The target is a colicin D immunity protein domain-containing protein from Nitrospira sp.

Target sequence: MNYRTQLMKRIEALLSGQCSVEEFRENYYYYFLEEVPDDALDDDELYFFGDIQEMLDQTADDLDEEHRKHGWMSNEEYIAWVRKDLEAFLMGKYDPSGKEK

Starting nanobody, numbered sequentially along the chain: QVQLVESGGGLVQTGGSLRLSCAASGRTSDIGLSGWFRQAPGKEREFVSSIYRVPDLTFYANSVKGRFTISRDNAKNTVYLQMNSLKAEDTAVYYCAADDVASLDTDEPSVYDYWGQGTQVTVSS

Here is the predicted structure of the unmutated complex.
Amino acid sequence: MNYRTQLMKRIEALLSGQCSVEEFRENYYYYFLEEVPDDALDDDELYFFGDIQEMLDQTADDLDEEHRKHGWMSNEEYIAWVRKDLEAFLMGKYDPSGKEK
Amino acid sequence: QVQLVESGGGLVQTGGSLRLSCAASGRTSDIGLSGWFRQAPGKEREFVSSIYRVPDLTFYANSVKGRFTISRDNAKNTVYLQMNSLKAEDTAVYYCAADDVASLDTDEPSVYDYWGQGTQVTVSS
């Protein structure tokens, strides 16, 4: 099983509009945490795919000022953020130190 | 289960242009990465350009930046390489390549599972 390939396919489906953020939360979040072995990814991959998983916990359509102050984003903003993060990763410019702000 | 067929090669003078096409058939919805490589006689195959399906991101070898443009037409399952300002050093067999997913290190041939048979580009005086 190529776990990197399976994670990338799920991200591609989100960014191409083939699945919603809600579907992605069901399919990506669970898969990353429970199906991907700890040693299946190198450190850069682990940080990158993990960052995408962690931000789902701070993503919702129903945001108030308190959510925004703590870095929450809408589903639309999340998709844009994921696209930008993936582009950086594919270009070799991903910086995991920046994911915490 | 993907077949790739290159076309558009030929003989052209220095400074000229050619447009290569790579038509994909089979399970083309699975293609996440496409690329062009070239091989001159007596040399190893070298990276020319690559394009991701998602995101829409492109890469170029330094030797072709500004002269070559990779593009994709999803309706036709075809990837193109527009080659302008051609030089003698561009003479090679050009290969189209593809992979199922947006892999890293797109300049490495080993990343690509599918390959075309190649099309000859010859740039003369």
């Amino acid at each position: 099983m190529n776990y990197r390939t399976q994670l990338m396919k799920r991200i591609e489906a989100l960014l191409s509009g083939q699945c919603s953020v809600e579907e992605f939360r069901e399919n990506y979040y669970y898969y990353f945490l429970e199906e991907v072995p700890d040693d299946a990814l190198d450190d850069d991959e682990l940080y990158f795919f993990g960052d995408i998983q962690e931000m789902l916990d701070q993503t919702a359509d129903d945001l108030d000022e308190e959510h925004r102050k703590h870095g929450w984003m809408s589903n639309e903003e999340y998709i844009a953020w994921v696209r930008k993060d993936l582009e950086a990763f594919l270009m070799g410019k991903y910086d995991p130190s920046g994911k915490e702000k | 289960q993907v077949q790739l067929v290159e076309s558009g090669g030929g003989l052209v003078q220095t400074g000229g242009s050619l447009r290569l096409s790579c038509a994909a058939s089979g399970r083309t919805s699975d293609i996440g990465l496409s690329g062009w490589f070239r091989q001159a006689p007596g040399k190893e195959r070298e990276f020319v350009s690559s394009i991701y399906r998602v995101p829409d991101l492109t890469f170029y070898a330094n030797s072709v930046k500004g002269r070559f443009t990779i593009s994709r037409d999803n309706a036709k399952n075809t990837v193109y390489l527009q080659m302008n300002s051609l030089k003698a050093e561009d003479t090679a067999v050009y290969y189209c390549a593809a992979d199922d997913v947006a892999s890293l290190d797109t300049d490495e041939p080993s990343v690509y599972d599918y390959w075309g048979q190649g099309t000859q580009v010859t740039v003369s005086s």

All structures and outcomes here come from computation, and none has been measured experimentally.

The first variant, A102T/L104R, ranks better than the starting design and becomes the reference. In CDR3, Ala102 makes backbone hydrogen bonds to the target's Arg4 and Glu12, whereas Thr102 rests against Met8 and Leu90. Arg104 keeps the leucine's contacts with target Phe89 and Leu90 and adds salt bridges to Asp42 and Asp44. Its long stem and charged tip plausibly suit a hydrophobic patch with an acidic rim, though neither change is tested alone. Binder Asp30 and Asp100 also gain backbone hydrogen bonds to target Lys9.

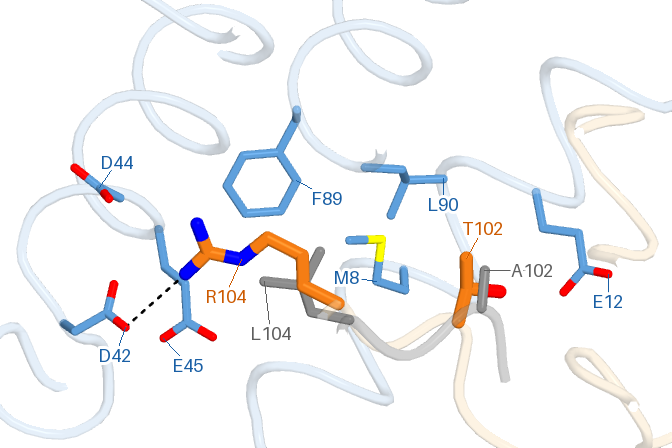
A102T/L104R near Met8, Asp42, Asp44 and Leu90, with old side chains gray, new ones orange and target residues blue. Dashes in these pictures mark polar contacts in a single prediction; the discussion ignores those that don't recur across predictions.

V54P/L57Y scores far below the reference. In CDR2, Val54 covers the target's Glu12 and Leu15, while Leu57 lies against Glu87, Leu90 and Met91. The variant cannot be placed reliably, so a loop constrained by proline and crowding by tyrosine are only possible explanations.

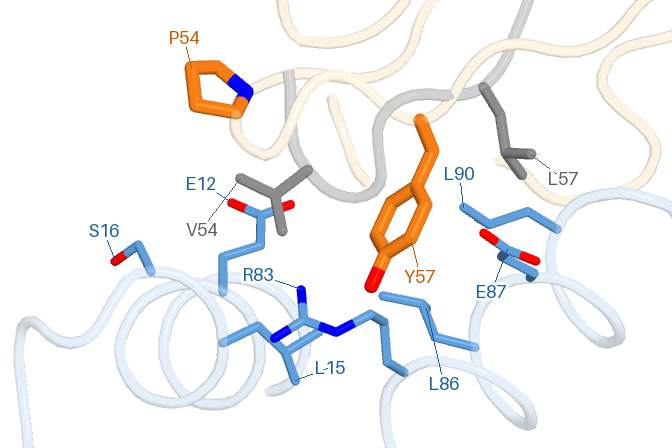
V54P/L57Y with target Glu12, Leu15, Glu87 and Leu90.

Y52E/L57Q brings a large predicted loss. Tyr52 and Leu57 of CDR2 both lean on target Leu90, and their replacement leaves the binding mode uncertain. Polar side chains probably cover this hydrophobic surface poorly.

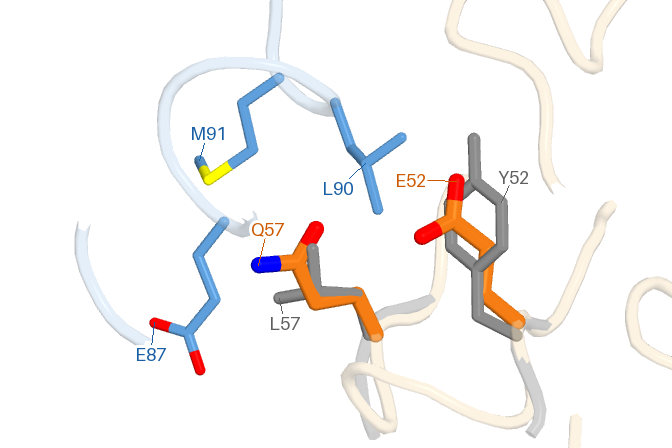
Y52E/L57Q laid onto the reference pose, beside target Glu87, Leu90 and Met91.

With D30N/R53I, the design ranks worse. Asp30 in CDR1 has a backbone hydrogen bond to target Lys9, and Arg53 in CDR2 just grazes Glu12. Each change removes a charge complementary to its target neighbour, which may matter, but there is no dependable model of the new contacts.

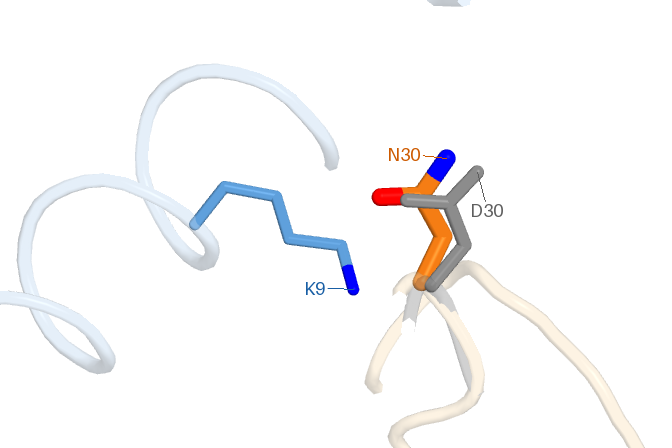
D30N laid onto the reference pose, next to target Lys9.

P55A also scores below the reference. Pro55 in CDR2 sits against the helix carrying target Leu86, Glu87 and Leu90. With alanine the binder's placement is uncertain; a lone methyl group may be too small to fill this site.

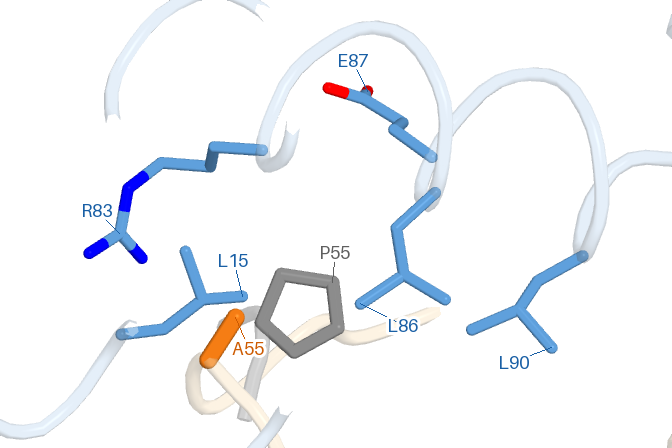
P55A facing target Leu86, Glu87 and Leu90.

P55V gives a large predicted gain and is carried forward. Val55 keeps the contacts with target Leu86 and Glu87 but gives up Leu90, and neighbouring Val54 acquires a backbone hydrogen bond to target Arg83. The bonds from binder Asp30 and Asp100 to Lys9 disappear. Since alanine also removes the proline ring, backbone freedom alone is an unlikely explanation. Valine probably combines that freedom with enough hydrophobic bulk for the site.

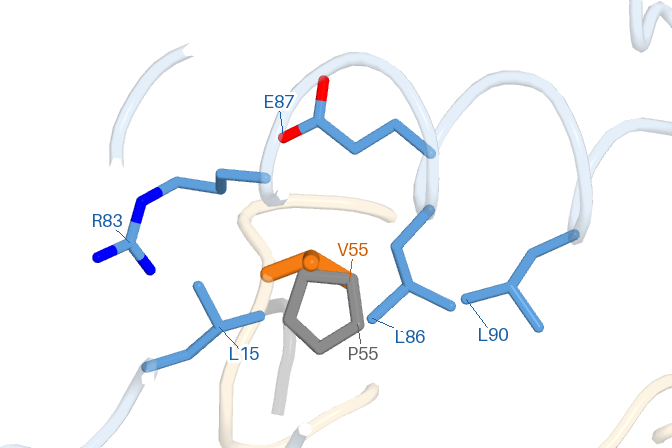
P55V among target Leu15, Arg83, Leu86, Glu87 and Leu90.

Against this new reference, Y52I/V55D ranks far worse. It removes the aromatic ring from target Leu90 and puts a carboxylate where Val55 meets Leu86 and Glu87. Repulsion from Glu87 is plausible, but the modelled complex is unreliable and either change could be responsible.

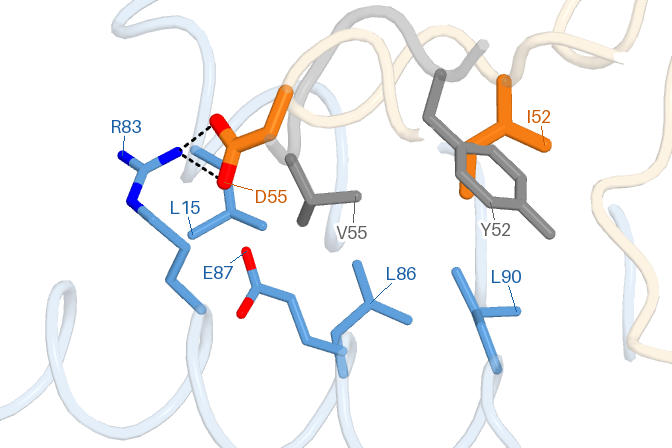
Y52I/V55D near target Leu86, Glu87 and Leu90.

V101L/R104F produces a predicted loss. In CDR3, Val101 touches target Thr5 and Met8, while Leu101 retains only Met8. Phe104 lies against Leu90 and Lys93, giving up Phe89 and the salt bridges that Arg104 makes to Asp44 and Glu45 in this reference. Binder Thr102 loses its packing against Glu12, and binder Asp56 gains a backbone hydrogen bond to target Glu87 at the price of bringing like charges together.

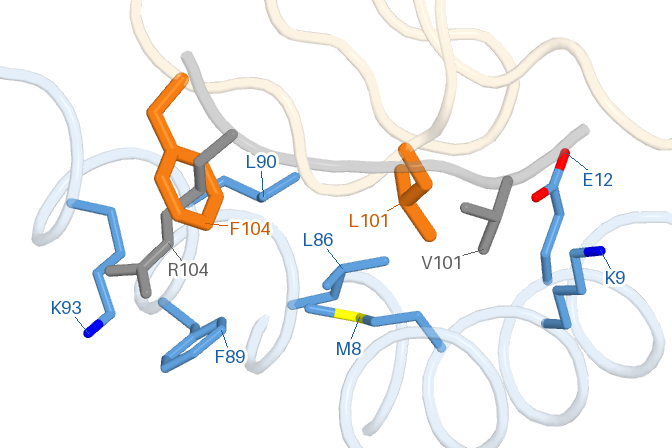
V101L/R104F with target Met8, Phe89, Leu90 and Lys93.

V101P/T102S scores about level with the reference and is not kept. The binder shifts, with Pro101 meeting target Met8 and Glu12 instead of Thr5 and Met8. Ser102 touches Arg4, abandoning the threonine's packing against Met8, Glu12 and Leu90 and its hydrogen bonds to Glu12. Binder Val54 and Phe59 also leave Leu15 and Met91. New polar contacts may compensate: binder Asp30 and Arg53 form salt bridges with target Lys9 and Glu12, and Asp100 hydrogen-bonds to target Thr5.

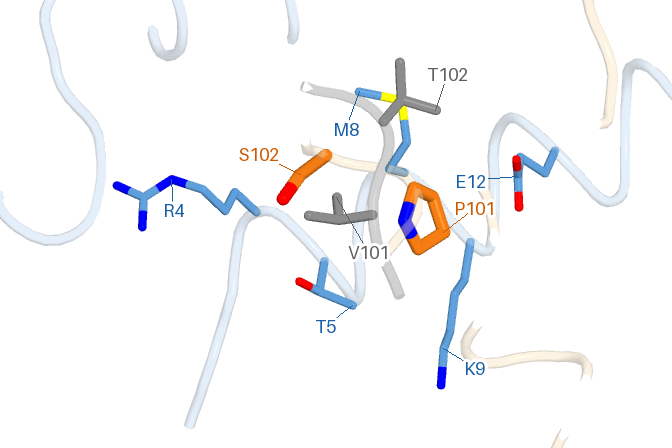
V101P/T102S with the old binder laid onto the new pose, near target Arg4, Thr5, Met8 and Glu12.

For S103G/R104M, the predicted loss is large. Position 103 in CDR3 only brushes target Leu90, as either serine or glycine. Met104 keeps Phe89 and trades Leu90 for Lys93, but cannot pair with Asp44 or Glu45. The missing charge, perhaps with a looser loop, seems to outweigh a new contact between binder Val101 and target Lys9.

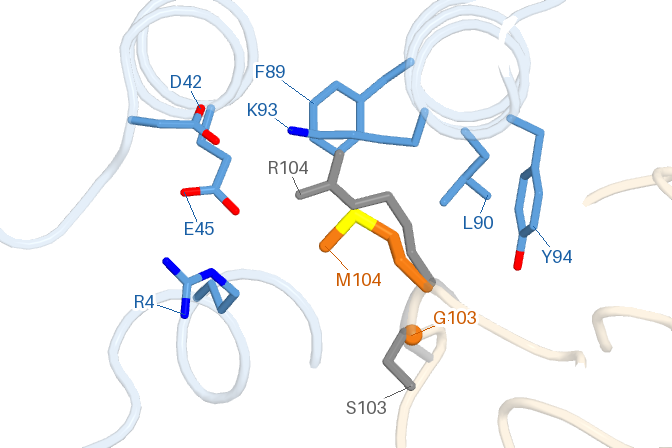
S103G/R104M beside target Glu45, Phe89, Leu90 and Lys93.

D56Y/S103F ranks far worse than the reference. Tyr56 in CDR2, like the aspartate, hardly reaches target Glu87. Phe103 goes well beyond the serine's glancing contact to meet target Arg4, Met8, Glu45, Phe49 and Phe89. Meanwhile binder Arg104 loses its salt bridge to Glu45, and Thr102 its packing against Glu12, suggesting that the ring makes room for itself at its neighbours' expense.

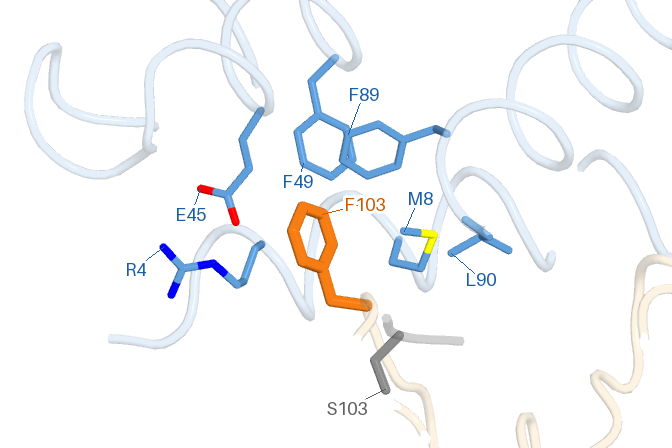
S103F among target Arg4, Met8, Glu45, Phe49 and Phe89.

G32S/S103V scores above the reference and replaces it. In CDR1, Gly32 only skims target Glu12, whereas Ser32 supplies a hydroxyl and forms a hydrogen bond to it. Val103 remains at the edge of Leu90, as serine does. The new bond is the visible explanation, although valine may also help by stiffening CDR3.

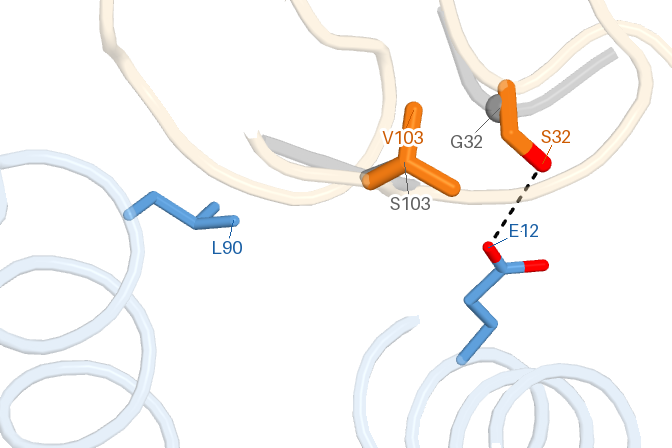
G32S/S103V with target Glu12 and Leu90.

V101P/R104L comes with a large predicted loss. The pose moves, and Pro101 keeps target Thr5 and Lys9 but loses Met8. Arg104, which now bridges to Asp42, Asp44 and Glu45 while covering Phe89 and Leu90, gives way to a leucine that touches Lys93 and makes a backbone hydrogen bond to Tyr94. Binder Phe59 and Thr106 also reach target Tyr94, but Thr102 lets go of Glu12. The new contacts appear to be a poor exchange for those polar anchors.

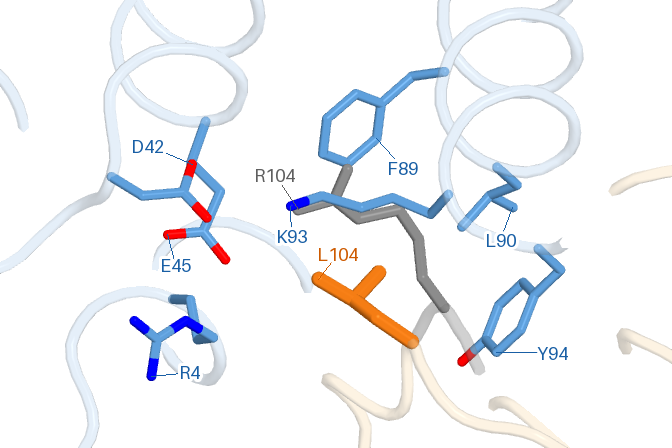
R104L near target Asp42, Glu45, Lys93 and Tyr94.

The variant S32R/Y52A scores far below the reference. It replaces the small hydrogen-bond partner of target Glu12 with a long cation and strips away the ring that covers Leu90. No trustworthy pose emerges, so whether arginine could pair with Glu12 stays open.

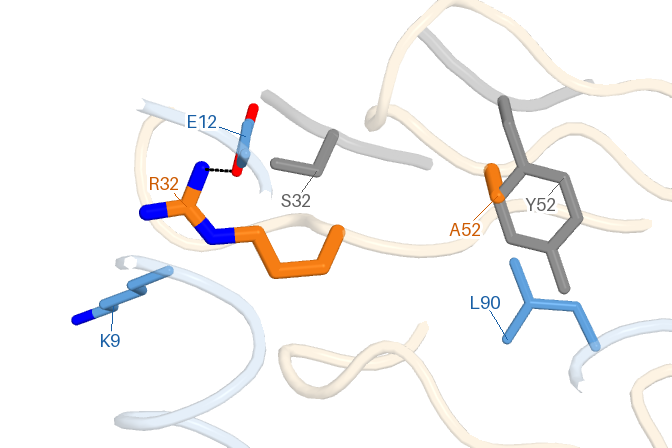
S32R/Y52A alongside target Lys9, Glu12 and Leu90.

Y52M on its own ranks far worse. Methionine reaches target Glu12 and Leu86 as well as the tyrosine's partner Leu90, but the binder shifts. Its Val54 moves from Glu12 and Leu15 to Ser16, Val55 takes over those contacts, and Ser32 loses its hydrogen bond to Glu12. The rigid tyrosine ring probably helps hold CDR2 in register in a way that a flexible chain cannot.

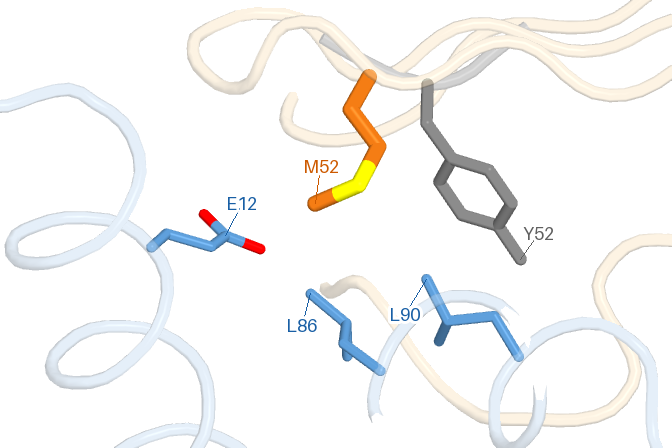
Y52M with target Glu12, Leu86 and Leu90.

A large predicted loss follows D56P/V103Y. Pro56 makes fuller contact with target Glu87 than aspartate does. Where Val103 grazes Leu90, Tyr103 lies against target Arg4, Met8, Glu45 and Phe89 and hydrogen-bonds to Glu45. These added contacts do not explain the result; strain in either loop is possible.

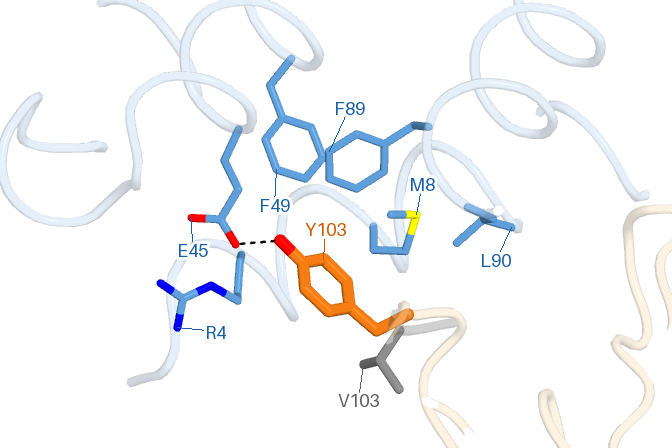
V103Y among target Arg4, Met8, Glu45 and Phe89.

R53D/V103L likewise scores far below the reference. Arg53 lightly touches target Glu12 and Ser16, while Asp53 finds no lasting partner. Leu103 extends past the valine's reach to target Met8, Phe49 and Phe89. A negative charge near Glu12 or extra bulk at position 103 could be the cause, and the contacts do not settle which.

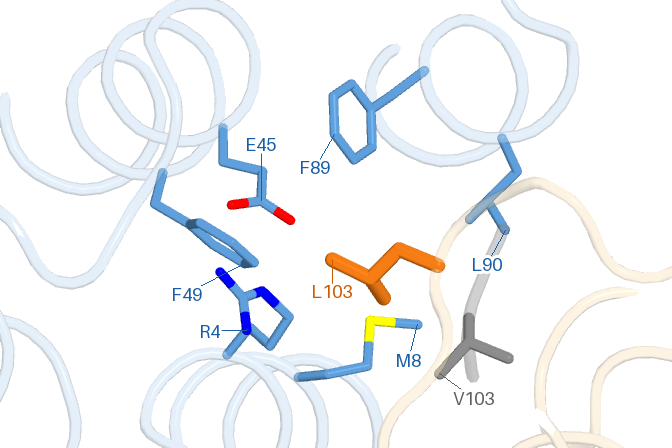
V103L beside target Met8, Phe49 and Phe89.

The best design overall carries G32S/P55V/A102T/S103V/L104R. It ranks far better than the start, and its interface is predicted with confidence.

Final sequence: QVQLVESGGGLVQTGGSLRLSCAASGRTSDISLSGWFRQAPGKEREFVSSIYRVVDLTFYANSVKGRFTISRDNAKNTVYLQMNSLKAEDTAVYYCAADDVTVRDTDEPSVYDYWGQGTQVTVSS

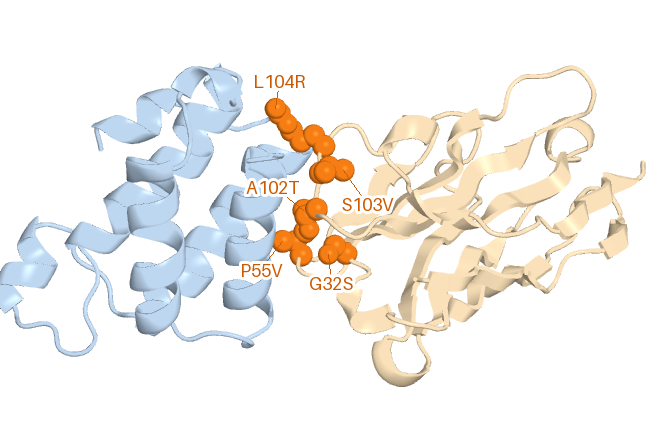
The final complex, with the target pale blue, the binder pale orange and side chains that differ from the start as orange spheres.

The predictions favor a binder that covers this target's helical face with hydrophobic side chains and meets its acidic residues with polar ones. In CDR2, that means aromatic Tyr52 on Leu90, compact Val54 on Glu12 and Leu15 with a backbone bond to Arg83, Val55 on Leu86 and Glu87, and Leu57 and Phe59 around Met91. Valine at 55 is the only gain traced to a single change. In CDR3, Val101 covers Thr5, Met8 and Lys9, and Arg104 spans from Phe89 and Leu90 to the acidic cluster of Asp42, Asp44 and Glu45. Target Glu12 is served by the small hydroxyl-bearing binder residues Ser32 and Thr102.

The predictions disfavor replacing Tyr52 or shrinking position 55 to alanine. On the weaker evidence of paired changes, they also argue against an acid at 55, replacing Arg53 or Leu57, removing the positive charge at 104, and going larger than valine at 103, even when the larger side chain touches more of the target.